# Reading a nanobody interface one replacement at a time

The starting design was a nanobody (VHH) modelled against an archaeal thioredoxin-like fold domain-containing protein, with its binding loops (CDRs) on a helix and its framework across neighbouring strands and loops. All structures here were computed, and every binding outcome was inferred from them, not measured.

Target sequence: MKIQLFTQRECAKCPPAKEIVNQLNTEHGIDMVEFDVETVDGMAEAAYYGILSTPSVVLVDGVGDEIISWRGVSPDKAKIVSLLRENQ

Starting nanobody: QVQLQESGGGLVQPGGSLRLSCAASGSISSFHRMGWYRQPPGKQREWVATIYSSGTILYADSVKGRFAISRDNAKNTVYLQMNDLKPEDTAVYYCNARWIGGSSWGQGTQVTVSS

Modelled complex:
Amino acid sequence: MKIQLFTQRECAKCPPAKEIVNQLNTEHGIDMVEFDVETVDGMAEAAYYGILSTPSVVLVDGVGDEIISWRGVSPDKAKIVSLLRENQ
Amino acid sequence: QVQLQESGGGLVQPGGSLRLSCAASGSISSFHRMGWYRQPPGKQREWVATIYSSGTILYADSVKGRFAISRDNAKNTVYLQMNDLKPEDTAVYYCNARWIGGSSWGQGTQVTVSS
């Protein structure tokens, strides 16, 4: 599993989402990638997952398919931890 | 349509190195990203590294500092240089390409790290 965080510049709601994703990486060792949707690469990834607002988080499996997402809101940390334990 | 062929896998001792290649049947400059994934024995496929058309490179935490992804557009080939190999790097390694509206996977190449 990998966490994909989508953000942009001037995003008041992004800092809380960043904090949650960083905690998940540090505490549970799950890989994370942050995409700035204002970049070419971030825009391409956002288009692929249908991201229309920031912050958004997509939890993907080992082949990059979406397991669950939070769109325009911070992710649910407890739900991601639960999914990690189910896949152990 | 787009076909990917991995090569360069094999048996290597811990601490050794291997270079994997992924040859594409079409121009790799048309993909927005290419990457490497691996499937360890009895486990699910996991992400290893990505290279974007912009040149941006990303790695999984478990391989940072040991693996290096690169590309050669003239040869339509992406590489994975694997150094300081560990038994936990034992897996089938897959190449993946993404473009607008699609993706393609290679068939895989086996890497075994064992004494």

Residues are numbered sequentially along each chain, not by an antibody scheme.

The target helix presented the acidic D41 and E45, along with A44, Y48 and Y49. From the binder's CDR2, S54 and T56 hydrogen-bonded to D41, while Y52 lay against both acids and hydrogen-bonded to E45. In CDR1, H32 rested on A44, and R33 formed a salt bridge with E45 while sitting near the target's positively charged K2. In CDR3, R98 also paired with E45 and reached Y48 and Y49.

Away from the helix, binder L58 covered target V33 and F35, and binder W47 met target K2 and V33. Framework residues Y37, R45 and W105 gathered around target V63, and framework D61 hydrogen-bonded to target N25 and D31.

Each round made one replacement in the parent, meaning the best design so far, and was judged against it.

## CDR1 and CDR2 along the helix and strand

Round 1 changed Y to R at position 52 in CDR2, and the variant was dropped, with far worse predicted binding. The tyrosine had lain against target D41 and E45 and hydrogen-bonded to E45. Arginine might seem a natural partner for these acids, but the variant could not be placed reliably on the target. Opposite charge was apparently no substitute for the ring and its hydroxyl.

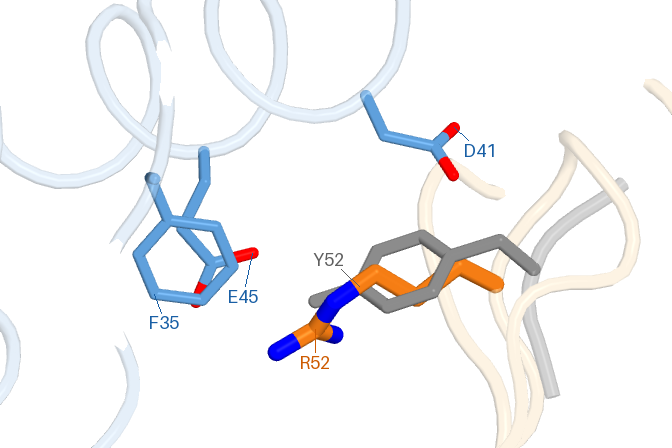
Y to R at position 52 near target F35, D41 and E45, with the old side chain gray, the new one orange and target residues blue. The close-ups each come from a single predicted structure, whose polar contacts are dashed; the discussion ignores those that don't recur across predictions.

In round 2, the variant with T to S at position 56 in CDR2 showed essentially unchanged predicted binding. Serine kept threonine's hydrogen bond to target D41, suggesting that the hydroxyl did the work and the methyl group added little. The parent retained T56.

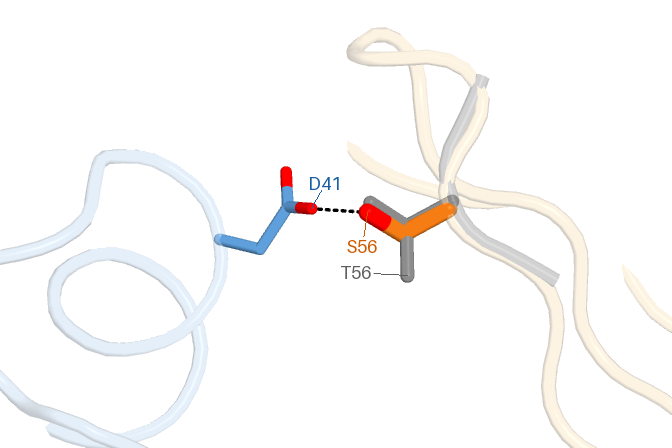
T to S at position 56, beside target D41.

Following H to R at position 32 in round 3, the binder was predicted to bind much more weakly. This CDR1 histidine had rested on target A44, and with arginine no dependable bound arrangement emerged. A flat ring probably suited alanine's small nonpolar surface better than a long, charged chain did.

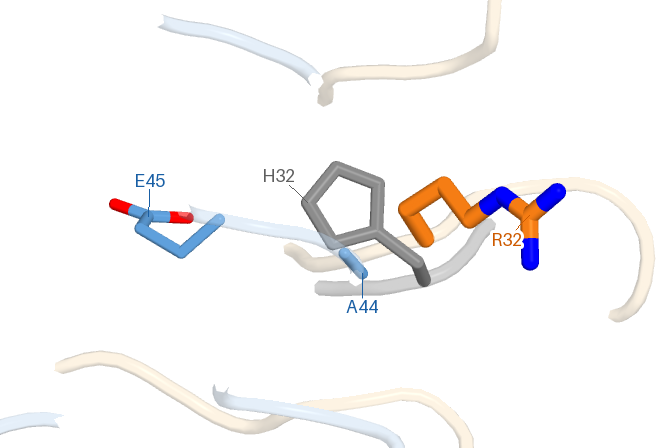
H to R at position 32, with target A44 and E45.

Round 4 put L to D at position 58 into CDR2, which left predicted binding about where it was. Aspartate still touched target V33 but gave up F35. Elsewhere, binder Y52 picked up F35 and lost its hydrogen bond to target E45, while binder W47 gained contact with target D31. These shifts may have cancelled out, and the replacement was not carried forward.

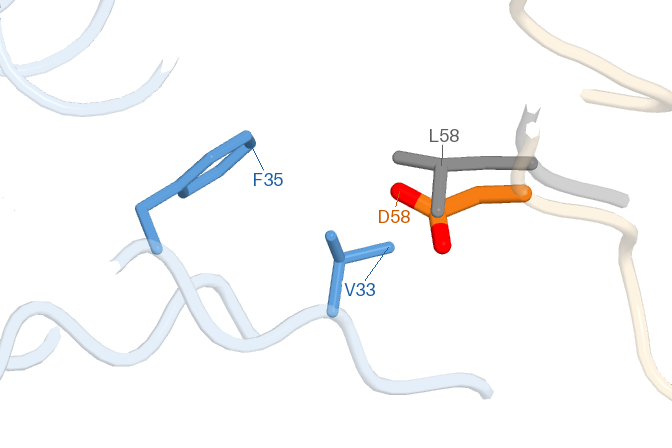
L to D at position 58, with target V33 and F35.

## CDR2 around target D41

With Y to N at position 52 in round 5, predicted binding suffered badly. Asparagine can form hydrogen bonds, but it is much shorter than tyrosine and probably could not span target D41 and E45 as the ring had. The modelled complex was too uncertain to reveal any new contacts.

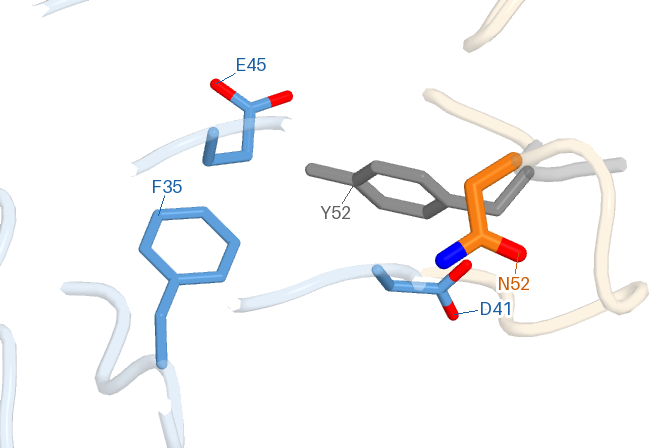
Y to N at position 52, overlaid on the parent's pose, with target F35, D41 and E45.

Round 6 evaluated S to Y at position 54, and the result was predicted to be a far looser binder than the parent. Serine had offered target D41 a hydroxyl held close to the backbone. Tyrosine carries its hydroxyl beyond a bulky ring, which may not have fitted, and the variant found no convincing position on the target.

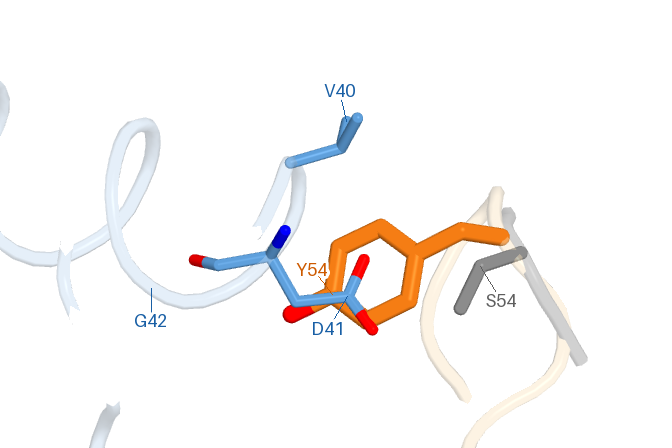
S to Y at position 54, overlaid on the parent's pose, with target V40, D41 and G42.

The round 7 variant, Y to K at position 52, was set aside with worse predicted binding. Its placement was uncertain, so no salt bridge to target D41 or E45 could be established. Like arginine and asparagine, lysine lacks the aromatic face that tyrosine had laid against those residues, a plausible common cause for the losses.

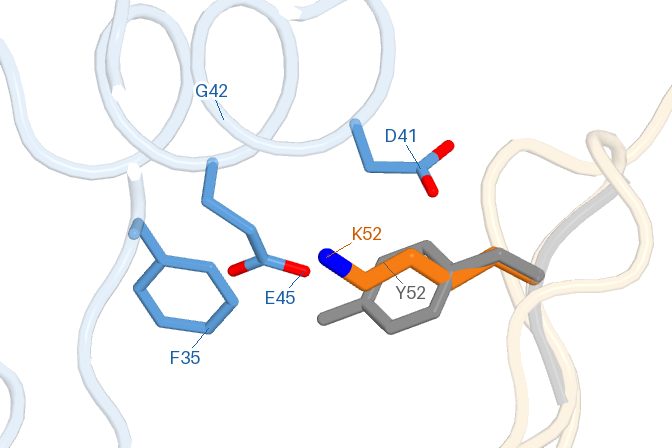
Y to K at position 52, overlaid on the parent's pose, with target F35, D41, G42 and E45.

In round 8, the variant with S to D at position 54 showed much poorer predicted binding. A hydrogen-bond donor to target D41 had become a larger, negatively charged group, and no trustworthy complex resulted. Repulsion between the acids may have added to the cost of the extra size.

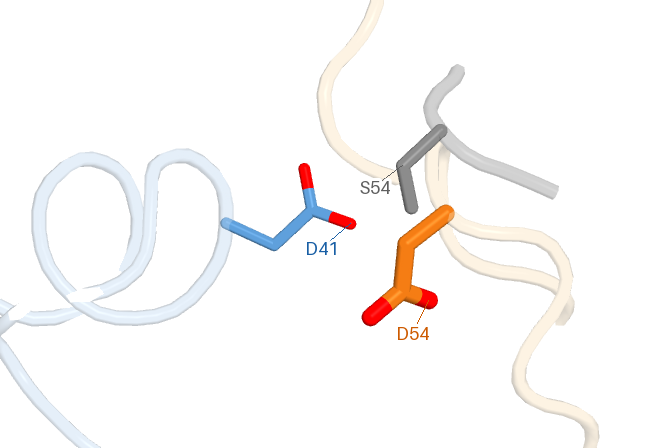
S to D at position 54, beside target D41.

After S to N at position 54 in round 9, the binder was expected to hold the target far more weakly. Asparagine is neutral and could in principle donate to target D41 as serine had, yet the binding geometry was again unresolved. Charge alone therefore seemed not to explain this position, since every replacement so far had also been larger than serine.

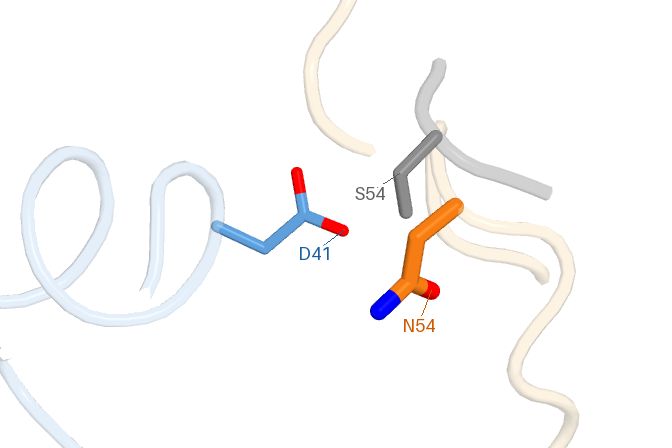
S to N at position 54, beside target D41.

## The surfaces at target A44 and V33

Round 10 introduced H to Y at position 32, which strengthened predicted binding. Tyrosine preserved histidine's contact with target A44 and also reached E45, both lying against it and hydrogen-bonding to it. A longer aromatic side chain tipped with a donor seemed well matched to a nonpolar spot beside an acid. This variant became the parent.

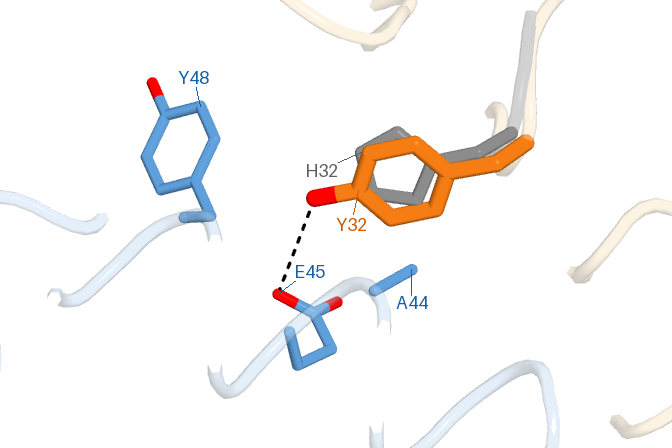
H to Y at position 32, with target A44, E45 and Y48.

With L to N at position 58 in round 11, predicted binding improved. In this parent the leucine touched only target V33, and asparagine did the same. Binder Y52 gained contact with target F35, while binder Y32 lost its hydrogen bond to target E45. These contacts do not clearly explain the gain, especially as aspartate had also brought Y52 onto F35 without benefit. The new parent carried Y32 and N58.

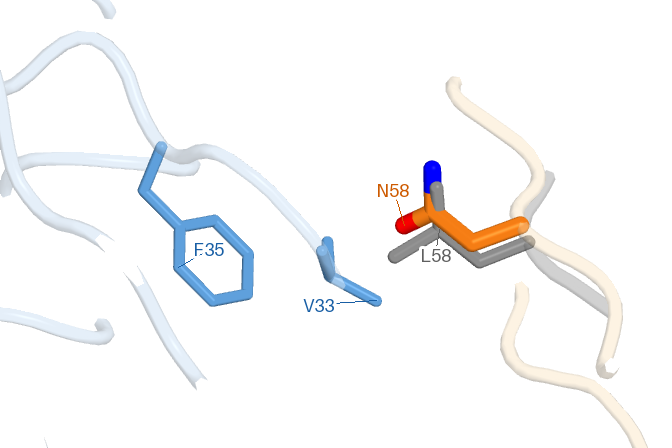
L to N at position 58, with target V33 and F35.

Round 12 tested Y to P at position 32 and gave a much looser predicted binder than the parent. Tyrosine had covered target A44 and E45, whereas proline made no lasting contact, and binder Y52 also stopped packing against E45. Proline removes the aromatic ring and constrains the backbone, so the disturbance may have spread beyond its own position.

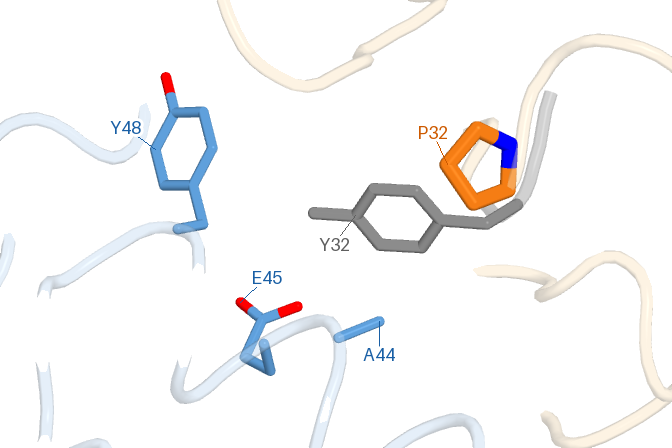
Y to P at position 32, with target A44, E45 and Y48.

## Polar and charged partners of the acidic helix

The round 13 variant, T to I at position 56, was predicted to bind worse and was dropped. Threonine had hydrogen-bonded to target D41, but isoleucine only grazed it. Isoleucine keeps threonine's branched shape without the hydroxyl, while the tolerated serine had kept the hydroxyl without the branch. Together they pointed to the hydrogen bond as the useful feature.

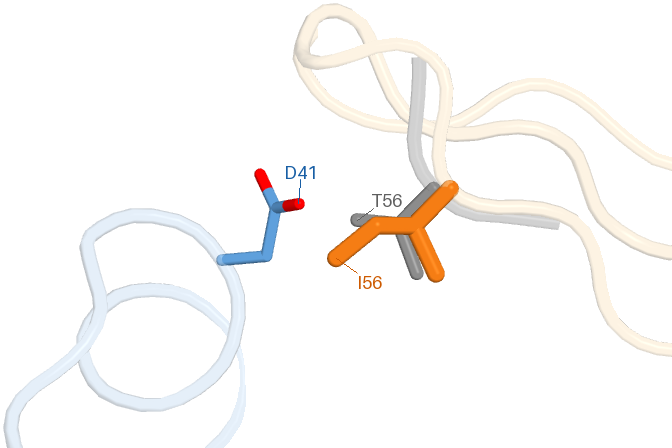
T to I at position 56, beside target D41.

In round 14, the variant with R to Y at position 98 in CDR3 showed far poorer predicted binding. Arginine had formed a salt bridge with target E45, lain against Y48 and Y49, and hydrogen-bonded to Y49. Tyrosine retained only the Y48 contact, and binder Y52 lost its packing against E45. A neutral ring apparently reproduced just a small part of arginine's role.

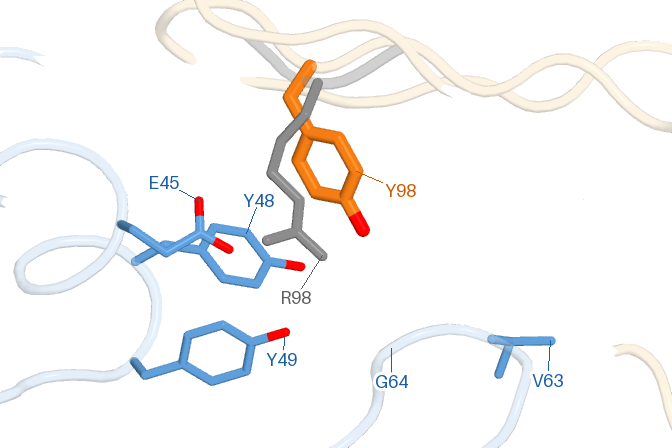
R to Y at position 98, with target E45, Y48, Y49, V63 and G64.

Following R to S at position 33 in round 15, the binder was predicted to bind more strongly. This CDR1 arginine had paired with target E45 but also sat near the like charge of target K2. Serine made no persistent contact, so the attraction and the likely repulsion went together. Meanwhile, binder Y32 regained its hydrogen bond to E45 and reached target Y48, and binder R98 gained a hydrogen bond to the backbone of target G64.

Relief from repulsion, or more room for neighbours, may have outweighed the salt bridge, which is a reason to judge a charged residue by its whole surroundings. S33 joined Y32 and N58 in the parent.

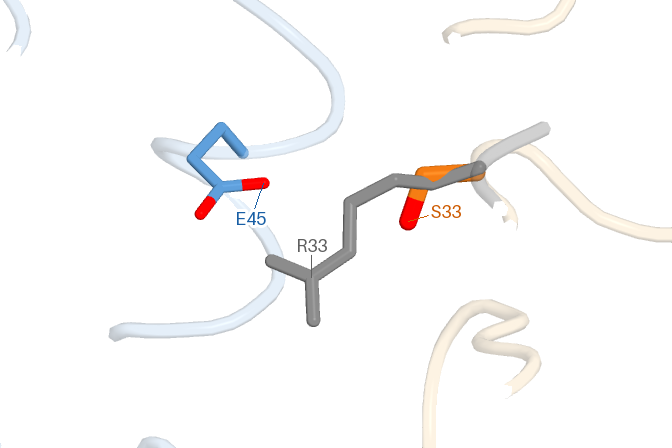
R to S at position 33, with target E45.

Round 16 made the reversion Y to H at position 32, which weakened predicted binding. Histidine kept the contacts with target A44 and E45, including the hydrogen bond, but fell short of Y48. The hydrogen bonds from binder Y52 to target E45 and from binder R98 to target G64 also disappeared, as did a contact between binder I100 and target A44. Tyrosine's greater reach seemed to help seat the neighbouring loops, and Y32 stayed.

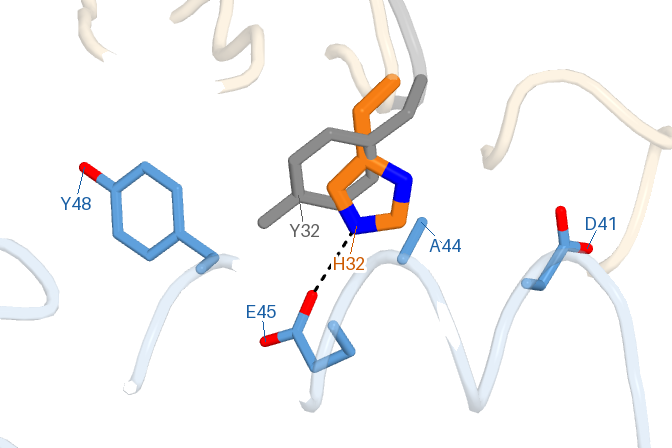
Y to H at position 32, with target D41, A44, E45 and Y48.

With R to T at position 98 in round 17, predicted binding suffered severely. Arginine had linked target E45, Y48, Y49 and G64, and the threonine variant could not be positioned with any certainty. A short, neutral side chain presumably had neither the length nor the charge to connect that helix and loop.

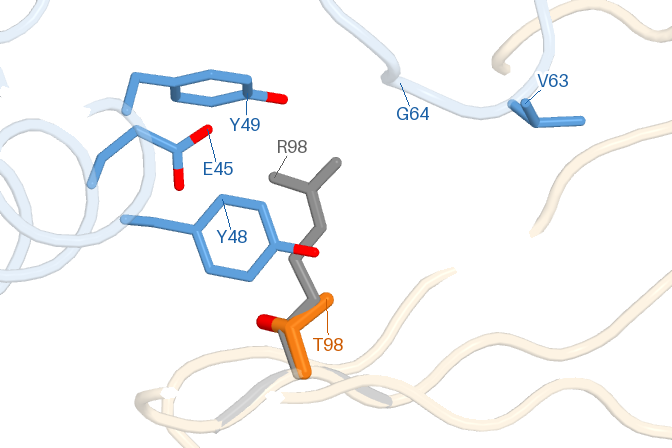
R to T at position 98, overlaid on the parent's pose, with target E45, Y48, Y49, V63 and G64.

Round 18 evaluated S to N at position 54 in the updated parent, and the result was a far looser predicted binder. Asparagine lay against target D41 and made a backbone hydrogen bond with it, and binder S53 also bonded to D41. However, binder T56 lost its hydrogen bond to D41, binder Y52 lost its bond to target E45, and binder Y32 left target Y48. Accommodating the larger residue appeared to cost more across the interface than it gained locally.

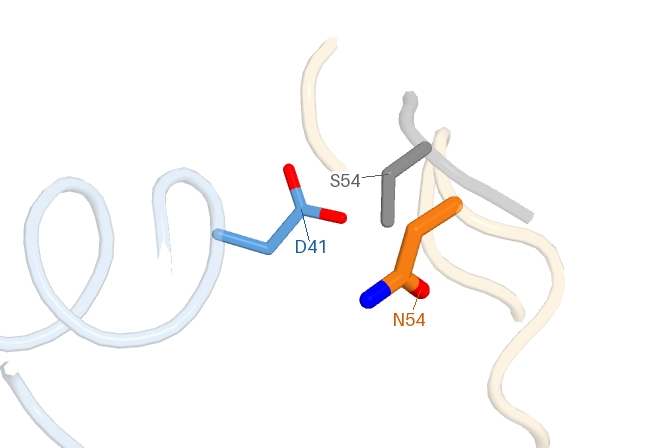
S to N at position 54, shown with target D41.

The round 19 variant, R to F at position 98, was dropped, with much worse predicted binding. No reliable complex emerged. Phenylalanine might seem suited to target Y48 and Y49, but it cannot supply arginine's salt bridge to E45 or its hydrogen bonds to Y49 and G64. As with tyrosine and threonine, the missing charged tip was a likely cause.

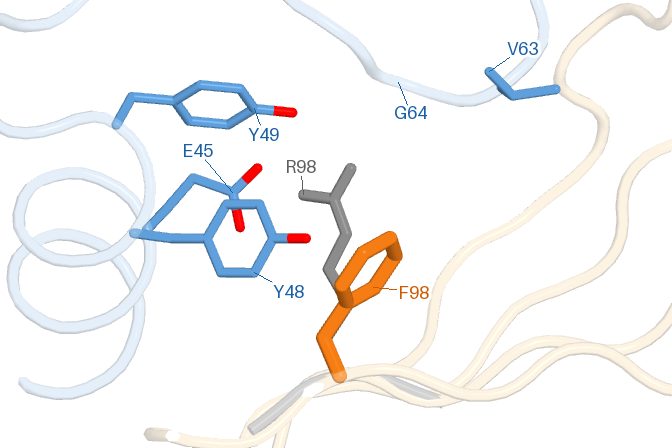
R to F at position 98, overlaid on the parent's pose, with target E45, Y48, Y49, V63 and G64.

## The whole interface

The best design was the parent formed in round 15, combining H to Y at position 32, R to S at position 33 and L to N at position 58. It was predicted to bind far better than the starting nanobody, and its interface was modelled with confidence.

Final nanobody: QVQLQESGGGLVQPGGSLRLSCAASGSISSFYSMGWYRQPPGKQREWVATIYSSGTINYADSVKGRFAISRDNAKNTVYLQMNDLKPEDTAVYYCNARWIGGSSWGQGTQVTVSS

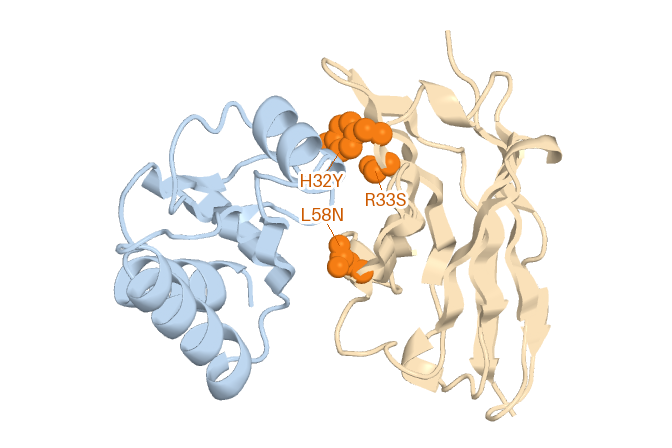
The final complex, with the target pale blue, the binder pale orange and side chains that differ from the start as orange spheres.

The predictions favored a binder that met the target's acidic helix with closely fitting hydrogen-bond donors. Target D41 was best served by a small serine at binder position 54 and a hydroxyl, from threonine or serine, at 56. Around target E45, the preferred residues were tyrosines at 32 and 52, which combined packing with hydrogen bonding, and arginine at 98, which also reached target Y48, Y49 and G64. Serine was favored over arginine at 33, near target K2, and asparagine over leucine at 58, for less clear reasons. Framework residues Y37, R45, W47, D61 and W105 remained in contact but were never varied, so their preferences are unknown.

The predictions argued against enlarging position 54, removing the hydroxyl at 56, giving up the aromatic rings at 32 and 52, or trading R98 for a neutral side chain. They also discouraged adding positive charge simply because the helix was acidic: arginine was favored at 98, but neutral side chains did best at 32, 33 and 52.